# Reading a Helical Binder Against a DUF6970 Domain Protein

What are we trying to bind? The target is a DUF6970 domain-containing protein from Bacteroidota, and the sequence used here may be only one domain of it.

Target sequence: MRALVLLFLTSTLALTAASCEKIEVAGGTPKCIEKEIREFNQTSSCDDASVSEYWFQNKTVFTFEPGTCGADMATPVYDAKCNRLGSLGGIQGNTKINGEDFSNAEFVRVVWEK

Where does the binder sit? The site is built mostly from strands and loops. Its greasy part includes the target's Leu88, Phe102, Phe107 and Val110, with Tyr54 close by. Around these lie acidic residues, Asp47, Asp48, Glu65, Asp101 and Glu113, and a glycine-rich loop, Gly89 to Thr95.

The binder is a 68-residue minibinder that meets this site with two helices.

Starting binder sequence: NEEIERLLRKNQRDIKILIQFEKEQKQLQQQGGKQAENQQKITKWKIERRLRMILRRLQEIIRLIQQQ

This is the structural model for those sequences.
Amino acid sequence: MRALVLLFLTSTLALTAASCEKIEVAGGTPKCIEKEIREFNQTSSCDDASVSEYWFQNKTVFTFEPGTCGADMATPVYDAKCNRLGSLGGIQGNTKINGEDFSNAEFVRVVWEK
Amino acid sequence: NEEIERLLRKNQRDIKILIQFEKEQKQLQQQGGKQAENQQKITKWKIERRLRMILRRLQEIIRLIQQQ
């Protein structure tokens, strides 16, 4: 009885872990960014969060948009090596990343949306 | 089918969000000042990105319809 219950509980846990769905991230996204997206999906509170790829200052960068469910939410920006470059918006309405207005960035694609 | 319905629901949501962003743009334009100008740039950037997402989902919907 106890051995059967333990086997059933461990078997159930293994099945649920094996059935964890992968998030759909665009191909070619750096693996460290995919890992950050996975964490963002779990921790973000809005249902319209997303991550987008831009070309900015001669490099690929990623914006982590938290969505529209809160006021004055900031958008972190990361490079392809997952270094945080800064954030856009927030209470101060920041428009600059690394000294340059992000309006100069070229949109490439959305790599994930919640 | 289910995929087309999912894409349409996301576009419907994003259209509502765009309407709210346009209202925010008008309010910020009336306020004036440097902080309002910076916030208008952020909101414009969000509007442009959401429009691109809507267009890409419409293109995918068309592709799925033609595939059927």

What holds it there at the outset? On helix 2, the binder's Trp45 packs on the target's Tyr54, Thr63, Glu65, Thr75 and Leu88, and hydrogen-bonds to Tyr54. Nearby, Ile42 packs on Leu88, Gly89 and Thr95. Arginines on both helices pair with target acids.

Every structure and every outcome below is computed, not measured, so whether any of these designs really binds is unknown. Each trial changes the best design so far, called the baseline.

## 1. Asn38 to Pro, Ile42 to Leu

What happens when helix 2 receives a proline at Asn38, which packs on the target's Thr95, while Ile42, which packs on Leu88, Gly89 and Thr95, becomes leucine?

The double mutant is a far poorer predicted binder, and the baseline stays as it was. The model settles on no reliable placement, so there are no new contacts to read. Proline lacks the backbone NH that helices use for hydrogen bonding, so a disturbed helix is a plausible cause, though the leucine came along too.

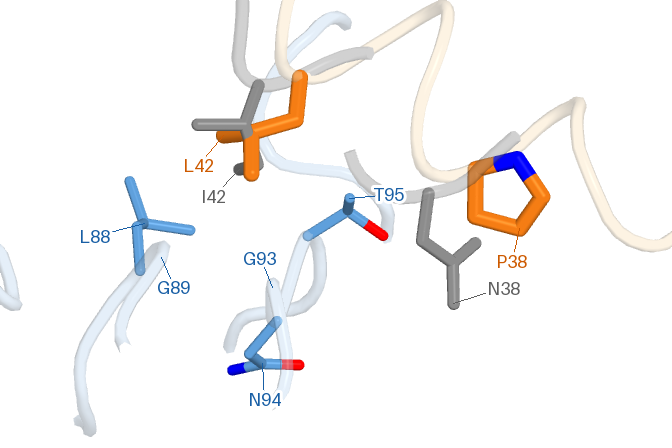
Asn38 to Pro and Ile42 to Leu, with the old side chains in gray, the new ones in orange, and target residues including Leu88, Gly89 and Thr95 in blue. Dashes in these pictures mark polar contacts in a single prediction; the text goes by what most predictions agree on, which may be fewer bonds.

## 2. Ile42 to Val, Arg50 to Tyr

Can position 42 manage with a slightly smaller side chain, valine, if Arg50, which forms a salt bridge with the target's Asp48, becomes tyrosine at the same time?

By the model, this pair is less likely to bind, and the baseline is kept. Val42 now packs on Gly89 and Gly93, losing Leu88 and Thr95, while Tyr50 hydrogen-bonds to Asp48. Lys10 gains a salt bridge with Glu113, but Trp45 no longer packs on Tyr54. Valine's smaller size may leave the surface less well covered; the trial cannot separate that from the loss of arginine's charge.

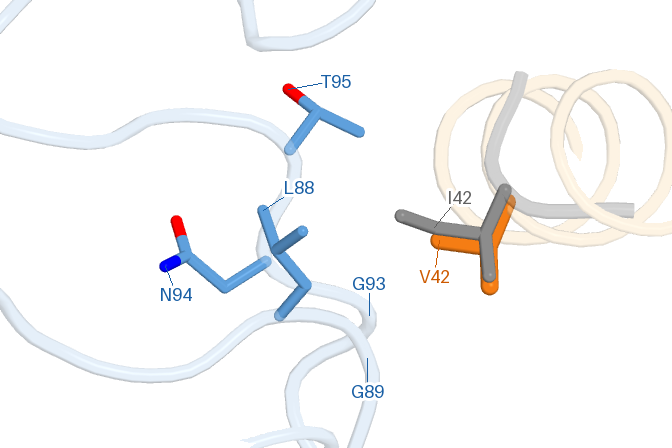
Ile42 to Val beside the target's Leu88, Gly89, Gly93, Asn94 and Thr95.

## 3. Gln39 to Met, Lys41 to Glu

Must position 41 be positive? Lys41 packs on the target's Thr95 and forms a salt bridge with Asp101; the mutation to glutamate reverses its charge. Alongside it, Gln39, which packs on Gly93, becomes methionine.

The prediction hardly moves, so the baseline carries on unchanged. Met39 still packs on Gly93. Glu41 sits near Asp101, a like charge, yet it also packs on Thr95 and Ser103 and hydrogen-bonds to Ser103. Those contacts may offset the lost salt bridge.

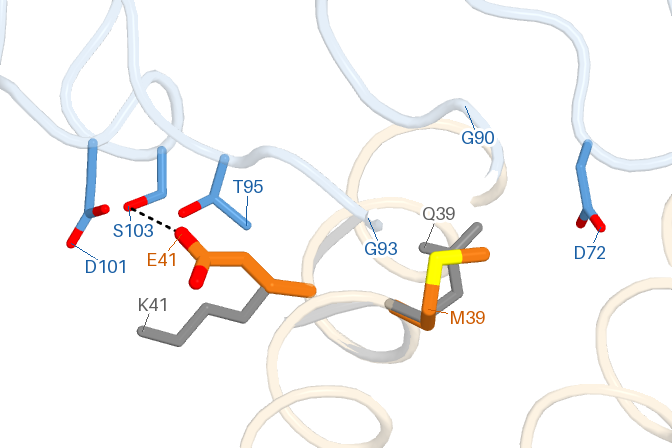
Gln39 to Met and Lys41 to Glu near the target's Gly93, Thr95, Asp101 and Ser103, with the old binder laid onto the new pose.

## 4. Arg52 to Ser, Arg56 to Tyr

Are two arginines near the target's Phe107 and Val110 worth keeping? Arg52 packs on Phe107, while Arg56 makes only slight contact with Val110. They become serine and tyrosine.

This version is predicted to improve binding, and it becomes the new baseline. Ser52 still packs on Phe107, but Tyr56 has no lasting contact with the target. Elsewhere, Arg49 loses a hydrogen bond to Ser50, and Met53 stops packing on Glu113. The listed contacts therefore do not explain the gain, and neither mutation can claim it alone.

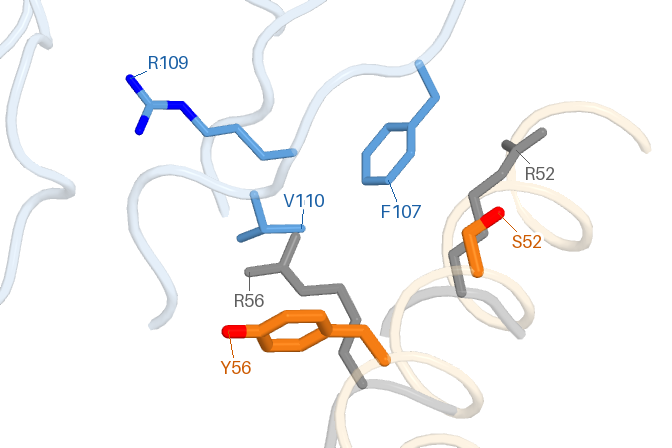
Arg52 to Ser and Arg56 to Tyr beside the target's Phe107, Arg109 and Val110.

## 5. Gln39 to Asn, Ile42 to Thr

What if the side chains facing the glycine-rich loop become shorter or more polar? Gln39 packs on the target's Gly93 and turns into asparagine; Ile42, on Leu88, Gly89 and Thr95, turns into threonine.

Binding is predicted to be badly impaired, and the baseline remains. No dependable pose emerges, so the fate of each contact is unknown. Threonine brings a polar hydroxyl to a position that had packed through a purely greasy side chain, which may contribute, but Asn39 shares the trial.

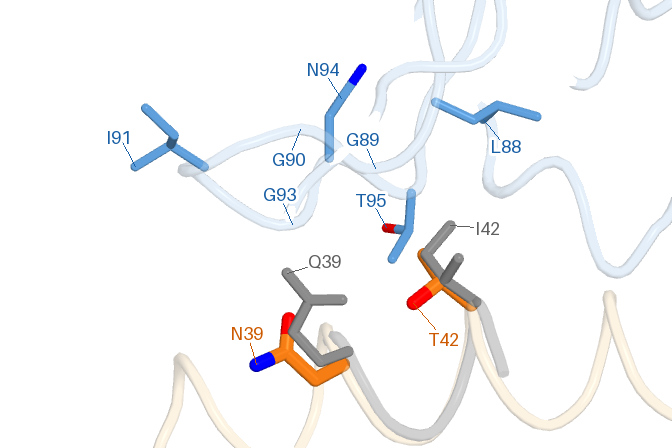
Gln39 to Asn and Ile42 to Thr near the target's Leu88, Gly89, Gly93 and Thr95.

## 6. Ile17 to Leu, Trp45 to Phe

Is any aromatic ring enough at position 45? In the baseline, Trp45 packs on the target's Tyr54, Thr63, Glu65, Thr75, Leu88 and Phe102 and hydrogen-bonds to Tyr54. It becomes phenylalanine, while Ile17, on helix 1 against Asp48, becomes leucine.

The result is a poorer predicted binder, so neither mutation is carried forward. Phe45 keeps only Leu88 and Phe102, and Leu17 packs on Thr68 instead of Asp48. Phenylalanine is smaller than tryptophan and has no ring NH, which fits the lost packing and hydrogen bond, though Leu17 may also matter.

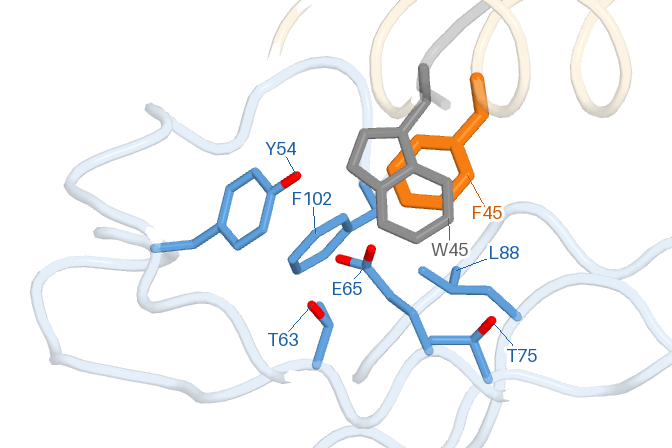
Trp45 to Phe among the target's Tyr54, Thr63, Glu65, Thr75, Leu88 and Phe102.

## 7. Asn38 to Leu, Ile65 to Lys

Position 38 returns, this time without proline. What does a greasy leucine do where Asn38 packs on the target's Thr95? The second mutation, Ile65 to Lys, lies near the end of helix 2, where the isoleucine has no steady contact.

The model rates this pair more likely to bind, and it becomes the baseline. Leu38 packs on both Gly93 and Thr95; Lys65 still touches nothing steadily. Leucine's larger nonpolar surface is a reasonable explanation, but a contribution from Lys65 cannot be excluded.

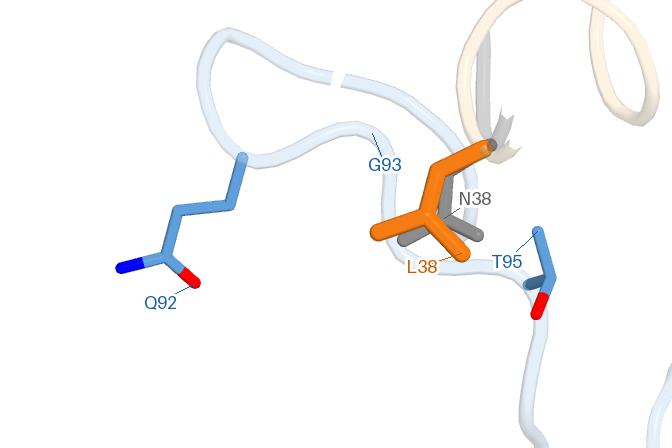
Asn38 to Leu beside the target's Gln92, Gly93 and Thr95.

## 8. Ile42 to Met, Arg49 to Thr

Would a long, flexible side chain suit position 42 better? Ile42, still on the target's Leu88, Gly89 and Thr95, becomes methionine. Arg49, which packs on Glu65 and Phe107 and forms a salt bridge with Glu65, becomes threonine.

This combination is predicted to impair binding, and the baseline holds. Met42 keeps Leu88 and Gly89 but loses Thr95. Thr49 hydrogen-bonds to Tyr54, and Tyr56 now packs on Arg109 and Val110. Against those gains, Leu38 loses Thr95 and Trp45 loses Thr75. Losing Arg49's charge opposite Glu65 may also cost something.

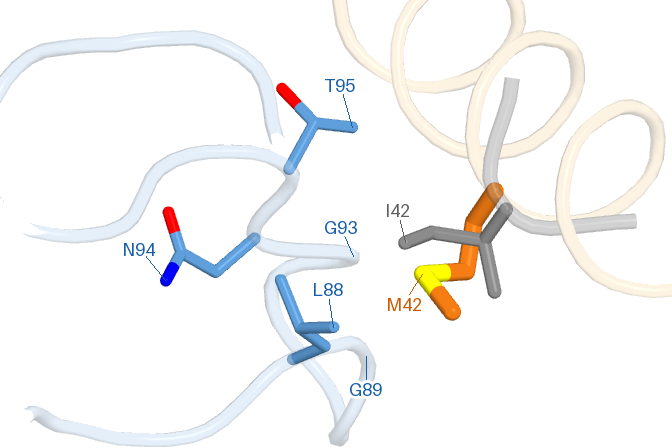
Ile42 to Met near the target's Leu88, Gly89, Gly93, Asn94 and Thr95.

## 9. Leu38 to Ala, Arg50 to Lys

How much of leucine 38 is needed? It packs on the target's Gly93 and Thr95, and alanine cuts it back to a single methyl group. Meanwhile Arg50, paired with Asp48, becomes lysine, which keeps the positive charge.

Prediction turns strongly against this version, and the baseline is retained. Ala38 only grazes Gly93 and Thr95, whereas Lys50 preserves the salt bridge with Asp48. Gln35 also loses its hydrogen bond to the backbone of Ile91, and Trp45 loses Phe102. The shrunken side chain at 38 is the likelier culprit, though not an isolated one.

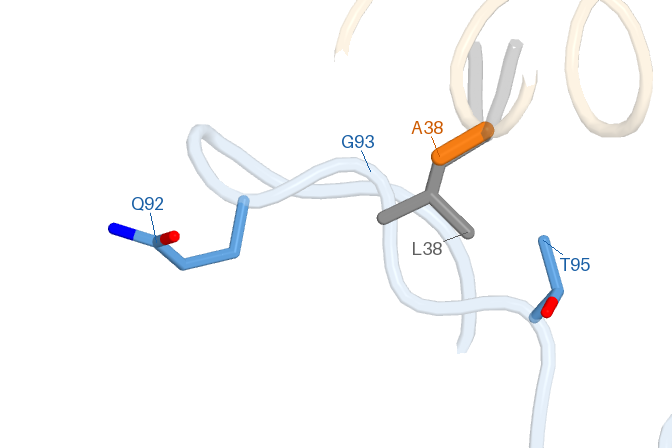
Leu38 to Ala beside the target's Gln92, Gly93 and Thr95.

## 10. Ile42 to Phe, Arg49 to Asn

Could position 42 take an aromatic ring? Ile42 packs on the target's Leu88, Gly89 and Thr95 and now becomes phenylalanine. Arg49, with its packing on Glu65 and Phe107 and its salt bridge to Glu65, becomes asparagine.

The pair makes a better predicted binder and sets the new baseline. Phe42 packs on Leu88, Gly89 and Gly93. Asn49 hydrogen-bonds to Tyr54, while neighboring Arg50 gains a salt bridge with Glu65. Met53 now packs on Ser50, and Tyr56 on Phe107. Phenylalanine's broad, nonpolar ring may suit this surface, but the benefit belongs to the pair.

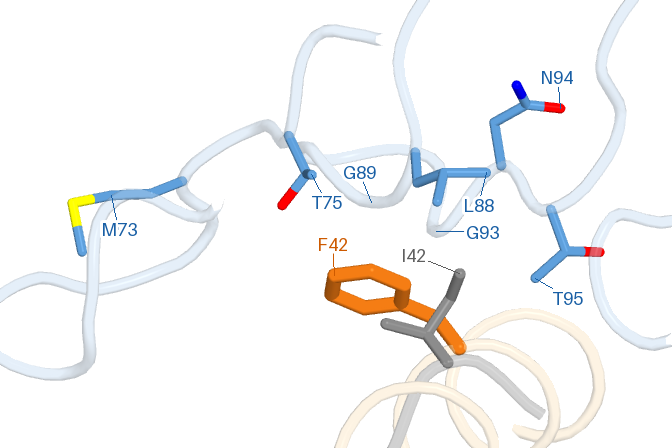
Ile42 to Phe near the target's Met73, Thr75, Leu88, Gly89 and Gly93.

## 11. Trp45 to Ser, Met53 to Leu

What remains if the large ring at 45 disappears? Trp45 packs on the target's Tyr54, Thr63, Glu65, Thr75, Leu88 and Phe102 and hydrogen-bonds to Tyr54; it becomes serine. Met53, on Ser50 and Val110, becomes leucine.

The model sees a much less likely binder, and the baseline stands. It gives no trustworthy arrangement from which to read contacts. Serine is small and polar, so it cannot replace tryptophan's broad packing surface, a likely reason even with Leu53 present.

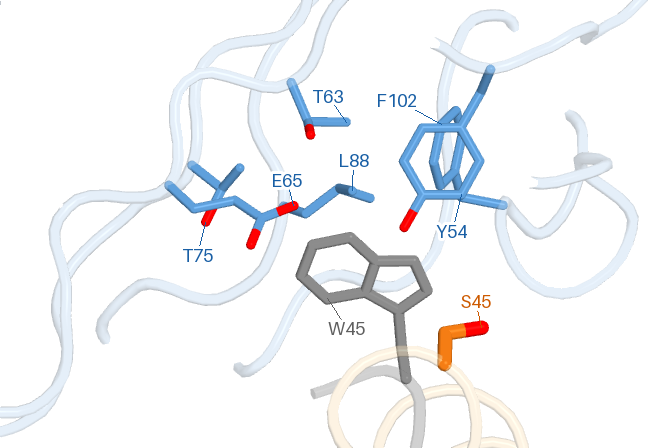
Trp45 to Ser among the target's Tyr54, Thr63, Glu65, Thr75, Leu88 and Phe102.

## 12. Lys10 to Leu, Gln30 to Lys

Does helix 1 need its lysine at position 10? Lys10 packs on the target's Glu113 and hydrogen-bonds to the backbone of Lys114. It becomes leucine, while Gln30, which has no steady contact, becomes lysine.

Predicted binding is about level, so the baseline stays. Leu10 still packs on Glu113 but, lacking a polar group, gives up the hydrogen bond. Lys30 finds no steady partner, and Met53 loses Ser50. The missing hydrogen bond may simply be worth little here.

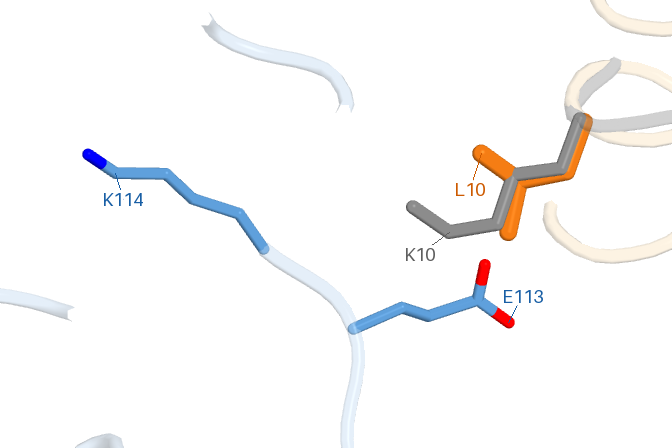
Lys10 to Leu beside the target's Glu113 and Lys114.

## 13. Trp45 to His, Tyr56 to Arg

Can a smaller, more polar ring stand in for Trp45 and its wide set of contacts, from the target's Tyr54 to Phe102? Histidine is tried there, as Tyr56, which packs on Phe107, Arg109 and Val110, goes back to arginine.

The answer is a far poorer predicted binder, and the baseline is untouched. The whole pose shifts: His45 packs only on Tyr54 and Ser103, and Arg56 merely skims Val110, Trp112 and Glu113. Histidine's smaller ring probably cannot fill tryptophan's place, while the loss of Tyr56 may add to the damage.

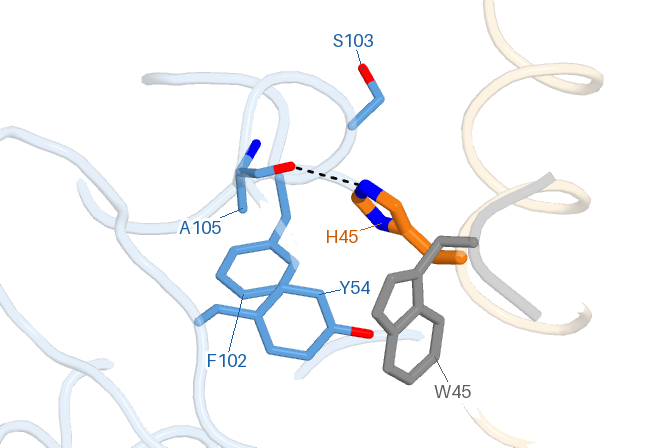
Trp45 to His near the target's Tyr54, Phe102, Ser103 and Ala105, with the old binder laid onto the new pose.

## 14. Gln30 to Lys, Gln59 to Lys

What do two extra positive charges do away from the interface? Neither Gln30 nor Gln59 has a steady contact with the target, and both become lysine.

The model finds little to choose between this version and the baseline, which is kept. Neither lysine gains a steady contact. Trp45's hydrogen bond to Tyr54 is absent from this pose, and the contacts don't show why. Distance from the target fits the small effect.

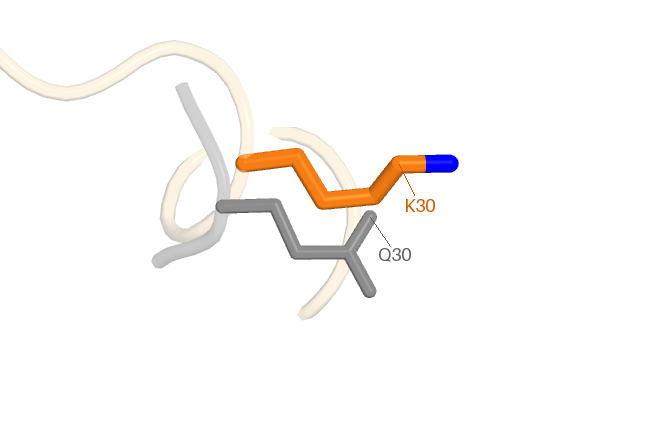
Gln30 to Lys, with no target residue close enough to be drawn.

## 15. Gln59 to Lys, Ile62 to Gln

And farther along helix 2? Gln59 becomes lysine again, now with Ile62 to Gln; neither original side chain holds a steady target contact.

Predicted binding is essentially unchanged, and the baseline continues. The new side chains also lack steady contacts, which is consistent with so small an effect.

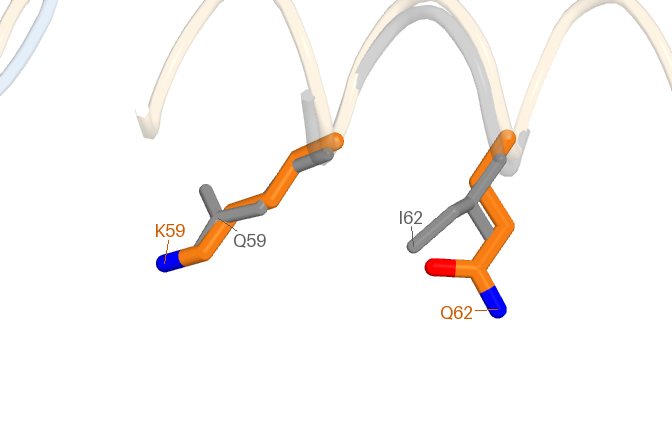
Gln59 to Lys and Ile62 to Gln, with no target residue close enough to be drawn.

## 16. Glu3 to Lys, Lys10 to Leu

Does leucine at 10 fare differently with a new companion? Lys10 again gives up its place on the target's Glu113 and its hydrogen bond to the backbone of Lys114, while Glu3, without steady contact, becomes lysine.

Once more the prediction is roughly even, and the baseline is not replaced. Leu10 packs on Glu113, and Lys3 touches nothing steadily. Arg6 gains a hydrogen bond to the backbone of Glu113 and Asn49 one to Glu65, but Trp45 loses its packing on Glu65. These mixed changes may roughly cancel.

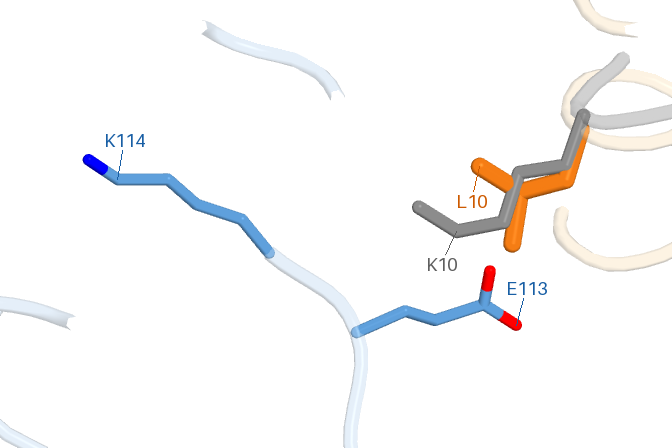
Lys10 to Leu beside the target's Glu113 and Lys114.

## What this target wants from a binder

Which design finishes best? It is the baseline set in trial 10, a far better predicted binder than the start. It carries Leu38, Phe42, Asn49, Ser52, Tyr56 and Lys65.

Final binder sequence: NEEIERLLRKNQRDIKILIQFEKEQKQLQQQGGKQAELQQKFTKWKIENRLSMILYRLQEIIRLKQQQ

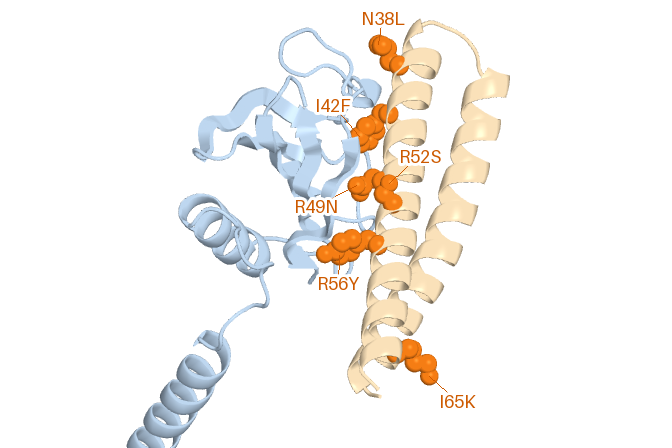
The whole final complex, with the target in pale blue, the binder in pale orange, and the side chains that differ from the start as orange spheres.

So what do the predictions favor? Above all, tryptophan at 45, reaching the target's Tyr54, Leu88 and Phe102. Phenylalanine, serine and histidine there all came with losses, though always beside a second mutation.

Next comes a nonpolar surface against the glycine-rich loop. Leucine at 38 is favored over alanine, and proline is best avoided. At 42, phenylalanine appears in the only improved variant; valine, threonine, methionine and leucine all appeared in weaker pairs.

What about charge? Positive side chains at 13, 50 and 57 suit the target's acids, and at 50 either arginine or lysine can pair with Asp48. Yet charge is not a universal rule: glutamate at 41 was tolerated beside methionine 39, and asparagine at 49 belongs to the best design.

Tyrosine at 56 packs on Phe107, Arg109 and Val110 in the final model, and serine at 52 is compatible with Phe107, but their separate worth is unresolved. Position 10 accepts lysine or leucine. Changes at 3, 30, 59 and 62, away from steady contact, offer little predicted gain. The broad advice is to protect the tryptophan, cover the glycine-rich loop with nonpolar bulk, and keep positive charge where it meets an acid.